# Substitutions in a nanobody against PBS lyase

The target was PBS lyase: MSRYDGDSILRCPFCDSPIEEPKEIMGRFGNTFNGGGCICGAAYVYDRSGHNMGDAYVDVLSLACDGDLDKAWSMTPDEDYEILELTYNTRSHKFGREAVSRGRPSPGFVFVRLKINKDD

The starting nanobody, numbered sequentially along its chain, was: EVQLQASGGGFVQPGGSLRLSCAASGATFDIYAMGWFRQAPGKEREFVSAILLSSDRYHYYADSVKGRFTISRDNSKNTVYLQMNSLRAEDTATYYCAWKNLRSSRGKADYWGQGTQVTVSS

Predicted complex (target, then binder):
Amino acid sequence: MSRYDGDSILRCPFCDSPIEEPKEIMGRFGNTFNGGGCICGAAYVYDRSGHNMGDAYVDVLSLACDGDLDKAWSMTPDEDYEILELTYNTRSHKFGREAVSRGRPSPGFVFVRLKINKDD
Amino acid sequence: EVQLQASGGGFVQPGGSLRLSCAASGATFDIYAMGWFRQAPGKEREFVSAILLSSDRYHYYADSVKGRFTISRDNSKNTVYLQMNSLRAEDTATYYCAWKNLRSSRGKADYWGQGTQVTVSS
């Protein structure tokens, strides 16, 4: 098995800026999740097990909206935000392909970036 | 096609209780949530409560109903409930249930049931 070369910095899929390792965040529901933010305004959540991606989608939208769940629930995918689910390889520390179909649970990230709203 | 049937509304005195039900049919997928919204005449629709159907982890309430309303689900009946206690005149509204697909942007991202009227008056 080849050694990983040491360039393990994860990068935001929207803007290619480096992102920090997910950190534990206290959510509005009194729960904790692992996530963070990018300088481009994107939010991300990491689910190590792959079994809780539904929670990750809610957590990432909540994080992107600063906990304003009324706003999060009023938004429509592709119209109000872009969202991307990527698998994560824990050995190589790299993102894989977008997870778009059923399969075995695997570690993954969900990224959300709100679109700029115009008046009217 | 997802269809939502909301029921359980009615007329009640302040301090009373009601239990709303939202039965879903045709729902088959993945990562989605069900929620309750309400709209009083002349006001914007506002969020009330939500639950994530693929996990028991998330129960969320608007601040105005926290401690008085409880959302729950019965997956064997594909039904979500909203137990409303300590009702106030300000809770008078048409209550709508909604289903939202959080993952897919193709097709409909959300469905809305017809409303059920809740009237709280002395």
């Amino acid at each position: 098995m080849s050694r990983y070369d040491g360039d393990s910095i994860l990068r935001c899929p929207f803007c290619d800026s480096p992102i920090e390792e997910p950190k534990e965040i206290m959510g509005r529901f009194g729960n904790t999740f692992n996530g963070g933010g990018c300088i481009c305004g994107a939010a991300y959540v990491y689910d190590r097990s792959g079994h809780n991606m539904g929670d990750a989608y809610v957590d990432v939208l909540s994080l992107a909206c600063d906990g304003d769940l009324d706003k999060a629930w009023s938004m429509t995918p592709d119209e109000d935000y872009e969202i991307l689910e990527l698998t994560y390889n824990t050995r190589s520390h790299k993102f894989g392909r977008e997870a778009v179909s059923r399969g075995r649970p695997s570690p993954g990230f969900v990224f959300v970036r709100l679109k700029i709203n115009k008046d009217d | 096609e997802v269809q939502l049937q909301a029921s359980g509304g009615g007329f009640v005195q302040p301090g009373g209780s009601l239990r709303l039900s939202c039965a879903a049919s045709g729902a088959t997928f993945d990562i989605y949530a069900m929620g309750w919204f309400r709209q009083a005449p002349g006001k914007e629709r506002e969020f009330v409560s939500a639950i994530l159907l693929s996990s028991d982890r998330y129960h969320y309430y608007a601040d105005s109903v926290k401690g008085r309303f409880t959302i729950s689900r019965d997956n064997s009946k594909n039904t979500v409930y909203l137990q409303m206690n300590s009702l106030r005149a300000e809770d008078t509204a048409t209550y709508y249930c909604a289903w939202k697909n959080l993952r897919s942007s193709r097709g409909k991202a959300d469905y809305w049931g017809q409303g059920t009227q809740v009237t709280v008056s002395s």

All structures and outcomes here were predicted by computation, not measured.

## Candidate 1: Ile31Leu+Tyr58Phe+Lys100Glu

Benchmarked against the starting sequence, Ile31Leu+Tyr58Phe+Lys100Glu ranked lower for predicted binding. Originally, binder Ile31 lay against target Met53, Gly54 and Tyr57, binder Tyr58 hydrogen-bonded to target Asn31 and Asp59, and binder Lys100 bonded to the backbone of target Trp73. Phenylalanine lacks tyrosine's hydroxyl, and glutamate cannot donate hydrogen bonds as lysine does. Either loss may have mattered, but the variant could not be placed reliably. The starting design remained the parent sequence, the best so far and the basis for further substitutions.

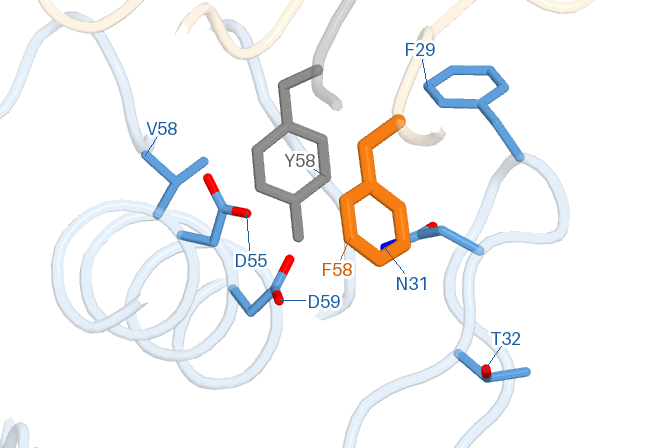
Binder Tyr58Phe, with the old side chain in gray, the new one in orange, and target residues including Asn31 and Asp59 in blue. These views use one predicted model apiece and draw its polar contacts as dashes; the discussion ignores those that don't recur across predictions.

## Candidate 2: Tyr58Leu+Leu102Val

The Tyr58Leu+Leu102Val variant's modelled grip was about as tight as before. In CDR2, Leu58 still touched target Asp55 but gave up the tyrosine's other packing and its hydrogen bonds. In CDR3, Val102 remained hydrophobic, keeping target Tyr57 and adding Val58. The binder shifted, losing its Ile31 contacts while its Tyr32, Phe37 and Phe47 gained others, which may have balanced the account. The parent sequence was kept.

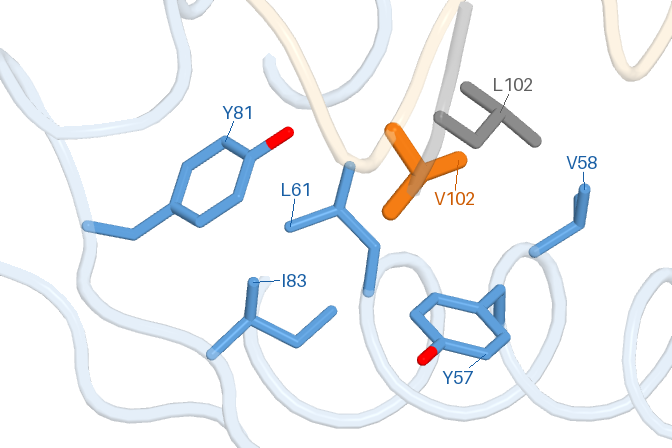
Binder Leu102Val beside target Tyr57, Val58 and Leu61.

## Candidate 3: Tyr58Arg+Arg103Tyr

After Tyr58Arg+Arg103Tyr, predicted affinity was roughly at parity with the parent sequence. Binder Arg58 formed salt bridges with target Asp55 and Asp59. Meanwhile, binder position 103 traded packing against target Tyr57 and a salt bridge with Glu85 for contact with Ser101, and the pose moved. Charge pairing gained in one place plausibly offset its loss in another. Neither substitution was retained.

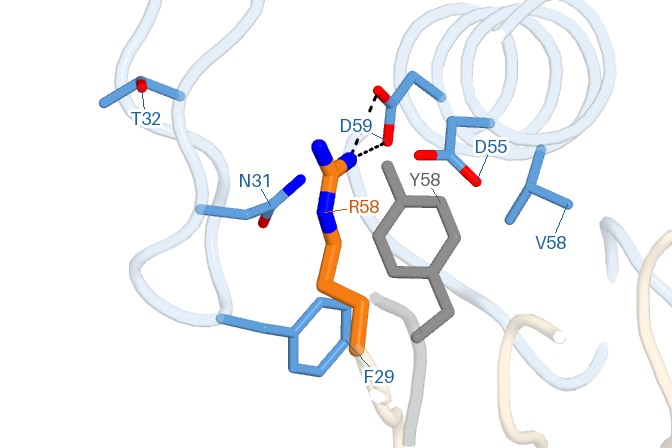
Binder Tyr58Arg near target Phe29, Asp55 and Asp59.

## Candidate 4: Lys100Gln+Arg103Val

Computationally, the binder carrying Lys100Gln+Arg103Val bound less favorably than the parent sequence and was dropped. No dependable pose emerged. The substitutions removed long, positive side chains that had reached the target's Trp73 backbone and Glu85, and shorter, neutral replacements probably suited these oxygen-bearing partners less well.

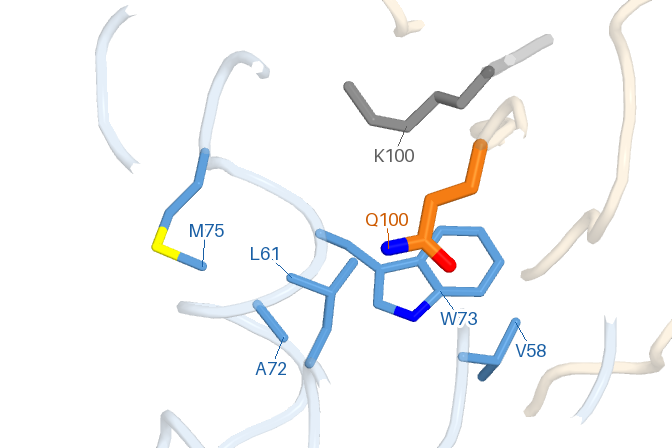
Binder Lys100Gln near target Ala72, Trp73 and Met75.

## Candidate 5: Asp30Gly+Ala98Ser+Ser105Lys

Set against the parent sequence, Asp30Gly+Ala98Ser+Ser105Lys ranked higher for predicted binding. Binder Ser105 had only grazed target Asp78, whereas the longer, positive Lys105 formed a salt bridge with target Glu98. Binder Ser98 gained a hydrogen bond and packing with target Trp73, while binder position 30 made no lasting contact before or after. Either newly engaged residue could have helped. This candidate became the parent sequence.

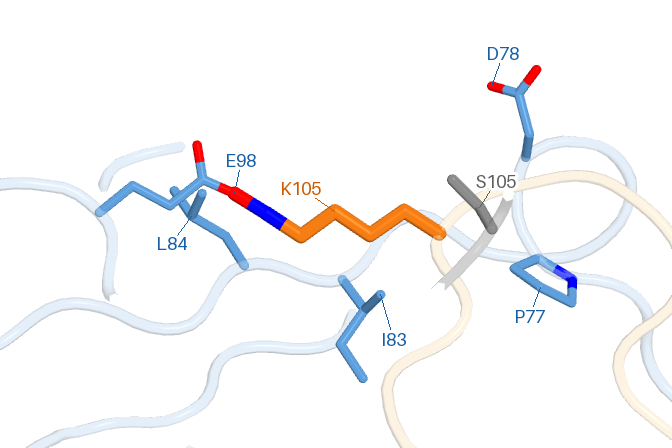
Binder Ser105Lys with target Asp78, Ile83 and Glu98.

## Candidate 6: Lys105Tyr+Gly107Trp

The Lys105Tyr+Gly107Trp variant's predicted grip was far looser than before, and it was discarded. Tyrosine removed the charge that had paired with target Glu98. Tryptophan added bulk where binder Gly107 had skimmed target Thr76 and Pro77. Lost attraction and crowding were plausible causes, though there was no reliable pose to check them against.

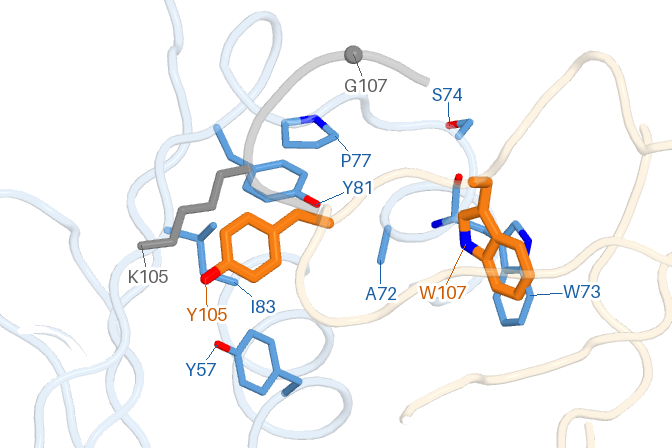
Binder Lys105Tyr+Gly107Trp laid onto the earlier design's pose, near target Trp73, Pro77 and Ile83.

## Candidate 7: Gly30Leu+Gly35Gln+Ser104Thr

After Gly30Leu+Gly35Gln+Ser104Thr, the binder showed a large loss in predicted affinity, so the parent sequence stood. Binder Gly30 had lacked a steady partner, Gly35 had brushed target Trp73, and binder Ser104 had brushed target Pro77 and Ile83. Such light contacts explained little, and the variant's placement was uncertain. Replacing glycines may have crowded Trp73 or strained the binder's backbone.

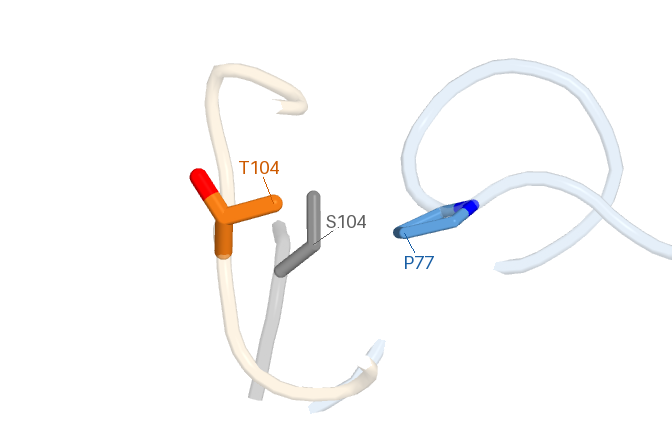
Binder Ser104Thr beside target Pro77.

## Candidate 8: Leu53Tyr+Ser54Asp

In the computation, the binder carrying Leu53Tyr+Ser54Asp bound far more favorably than the parent sequence, which it replaced. Neither CDR2 position held a steady target contact before or after. Elsewhere, binder Leu102 gained packing against target Gly54, binder Lys105 hydrogen-bonded to the backbone of target Ile83, and binder Tyr58 lost its packing against target Asp55. These changes did not explain so large a gain; an indirect effect on loop shape was possible.

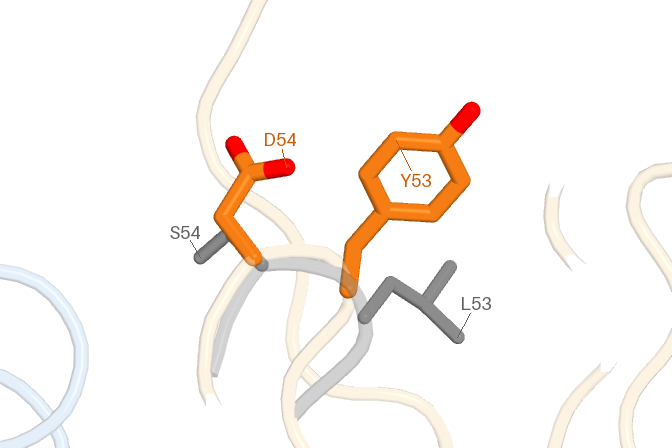
Binder Leu53Tyr+Ser54Asp, with no target residue close enough to be drawn.

## Candidate 9: Arg57Ser+Ser98Gln+Gly107Asn

Compared with the parent sequence, Arg57Ser+Ser98Gln+Gly107Asn ranked lower for predicted binding and was not kept. Binder Arg57 had rested against target Asn52 and Asp55, but serine scarcely reached Asp55. Binder Gln98 bonded to the backbone of target Trp73 without the earlier packing, and binder Asn107 added hydrogen bonds to target Pro77 and Glu79. In the framework, Phe37 and Arg45 lost target Asp70, and Phe47 moved from target Phe29 to Trp73. The new polar contacts apparently did not repay these losses.

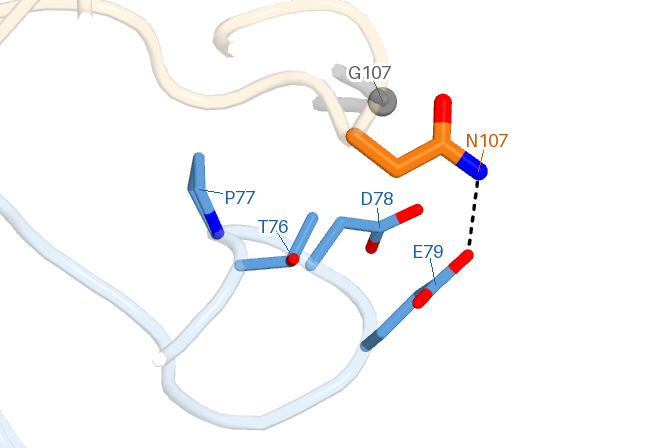
Binder Gly107Asn beside target Pro77, Asp78 and Glu79.

## Candidate 10: Tyr58Phe+Arg106Ser

The Tyr58Phe+Arg106Ser variant's modelled hold was much looser than before, leaving the parent sequence in place. Without its hydroxyl, binder residue 58 lost a hydrogen bond to the backbone of target Thr32 and moved from target Asn31 to Asp55 and Val58. Binder Ser106 lacked arginine's salt bridge with target Asp78. The pose shifted, and the framework's Phe37 and Arg45 again released target Asp70. Both original side chains may have helped to orient the binder, but their effects could not be separated.

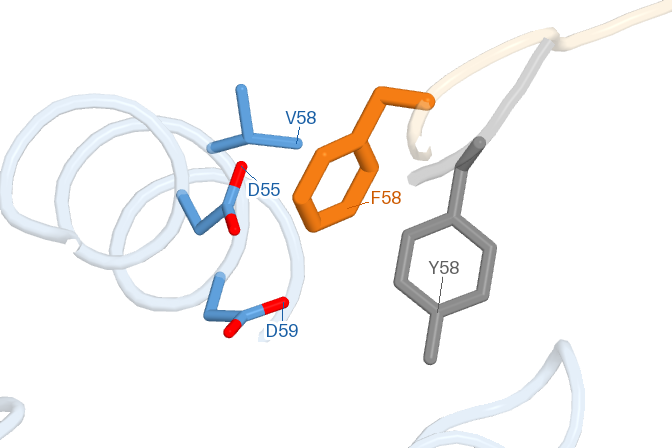
Binder Tyr58Phe near target Asp55, Val58 and Asp59, with the old binder laid onto the new pose.

## Candidate 11: Leu102Asn+Arg103Lys

After Leu102Asn+Arg103Lys, expected affinity fell far below that of the parent sequence, which was retained. Binder Leu102 had covered target Gly54, Tyr57 and Val58, while binder Arg103 had lain against Tyr57 and paired with target Glu85. The variant had no trustworthy pose. Lysine preserves the charge, so polar asparagine on a hydrophobic helix face was the likelier cause, though it was not tested alone.

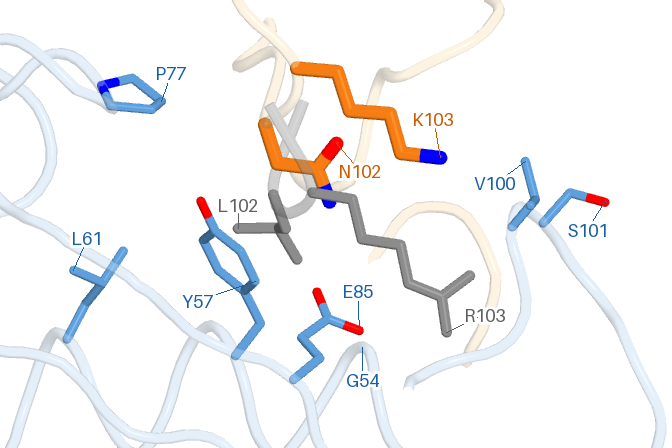
Binder Leu102Asn+Arg103Lys near target Gly54, Tyr57 and Glu85.

## Candidate 12: Tyr58Trp+Arg103Lys+Arg106Thr

Computationally, the binder carrying Tyr58Trp+Arg103Lys+Arg106Thr bound far less favorably than the parent sequence and was set aside. Binder Lys103 preserved arginine's contacts with target Tyr57 and Glu85, suggesting that the trouble lay elsewhere. The bulkier Trp58 lost the bond to target Thr32 and settled against target Val58 and Trp73, while binder Thr106 lost the salt bridge with target Asp78. As in candidate 10, which also changed positions 58 and 106, the pose moved and framework contacts with target Asp70 and Phe29 disappeared.

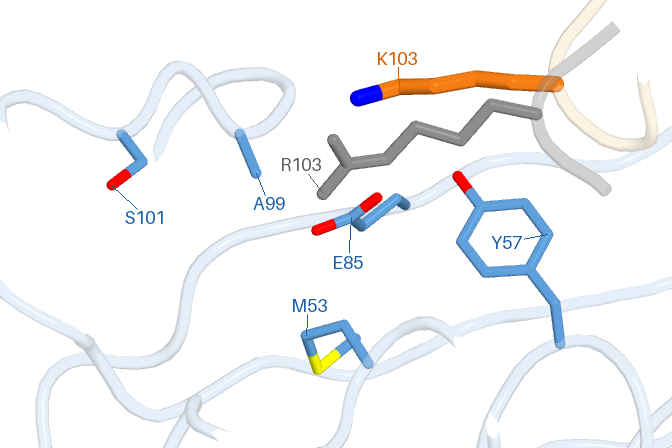
Binder Arg103Lys with target Tyr57 and Glu85.

## Candidate 13: Ser98Ala+Ser104Ile

Benchmarked against the parent sequence, Ser98Ala+Ser104Ile ranked higher for predicted binding and became the new parent. Restoring binder Ala98 removed a hydrogen bond to target Trp73, so that bond appeared dispensable. Binder Ile104, like the serine, only grazed target Pro77 and Ile83. The benefit may have been indirect: binder Phe37 gained packing against target Leu69, binder Lys100 bonded to the backbone of target Ala72, and binder Lys105 exchanged its hydrogen bond to target Ile83 for packing.

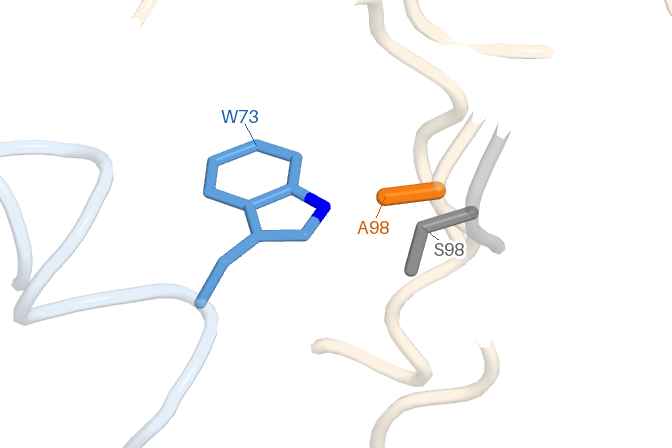
Binder Ser98Ala beside target Trp73.

## Candidate 14: Ala33Ile+Asp110Ala

The Ala33Ile+Asp110Ala variant's predicted grip was neither clearly tighter nor looser than before. Both binder positions still touched target Trp73, and the larger Ile33 also reached target Val58. However, binder Tyr60 lost its hydrogen bond to target Asp59, and binder Lys100 lost its bond to the Trp73 backbone. Added hydrophobic contact may have just offset these losses. The parent sequence was unchanged.

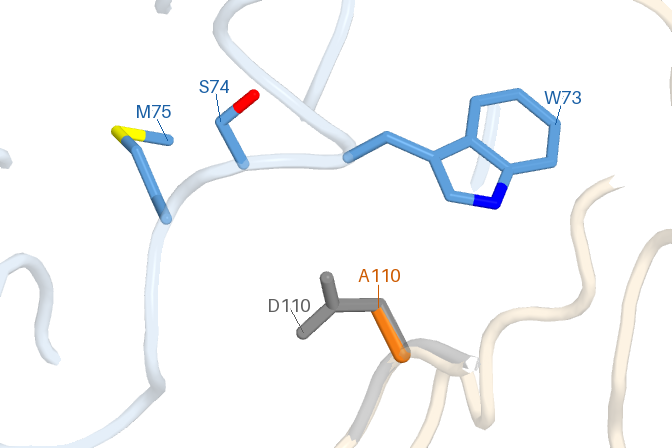
Binder Asp110Ala near target Trp73, Ser74 and Met75.

## Candidate 15: Leu52Asn+Arg103Gln+Ile104Gly

After Leu52Asn+Arg103Gln+Ile104Gly, computed affinity dropped steeply relative to the parent sequence, and the candidate was rejected. Binder Asn52 gained a hydrogen bond to target Asp55 but lost leucine's packing against Gly54. Neutral Gln103 lost both target Tyr57 and the Glu85 salt bridge, and binder Gly104 made no steady contact. The pose shifted, parting framework Phe37 and Arg45 from target Asp70. Lost charge, reduced hydrophobic cover and a more flexible CDR3 could all have contributed.

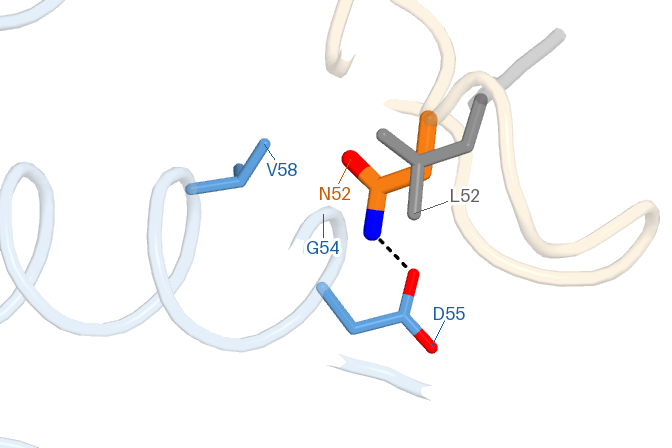
Binder Leu52Asn beside target Gly54, Asp55 and Val58.

## The final design and what the predictions favored

Candidate 13 was the best overall, with a confidently modelled interface and far better predicted binding than the start. It carried Asp30Gly+Leu53Tyr+Ser54Asp+Ser104Ile+Ser105Lys.

Its sequence was: EVQLQASGGGFVQPGGSLRLSCAASGATFGIYAMGWFRQAPGKEREFVSAILYDSDRYHYYADSVKGRFTISRDNSKNTVYLQMNSLRAEDTATYYCAWKNLRIKRGKADYWGQGTQVTVSS

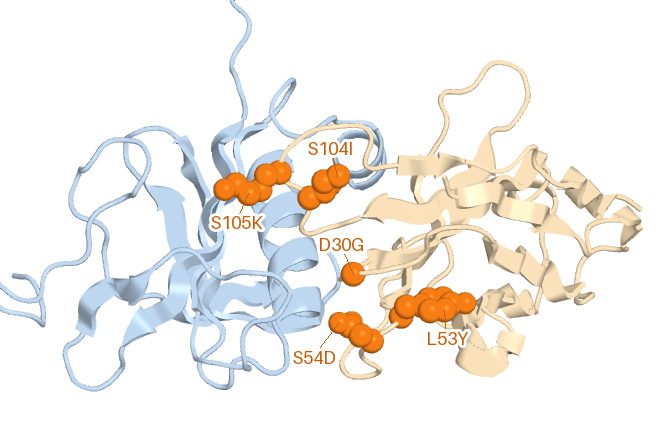
The final complex, with the target pale blue, the binder pale orange and side chains that differ from the start as orange spheres.

The predictions favored hydrophobic cover for the target's helices. Target Trp73 was surrounded by small binder residues, Ala33 and Ala50, and aromatic ones, Phe37 and Trp112. Binder Leu52 and Leu102 covered the patch around target Val58, with valine tolerated at 102 in one combination. Binder Phe47, Tyr58 and Tyr60 gathered around target Phe29, the tyrosines also supplying hydrogen bonds.

Around this core, long positive side chains were preferred. Binder Arg45, Arg57, Arg103 and Lys105 paired with target Asp70, Asp55, Glu85 and Glu98, respectively. Binder Arg106 lay against target Asp78, and binder Lys100 bonded to the backbone around target Trp73. Binder Tyr53 and Asp54 were also favored as a pair, despite lacking steady contacts.

The predictions disfavored combinations that removed positive charge at binder positions 57, 100, 105 or 106, put asparagine at 52 or 102, or enlarged Gly35 or Gly107. Losing the charge at 103 was tolerated only alongside a new arginine at 58. Because every candidate combined substitutions, these preferences for individual positions remained inferences.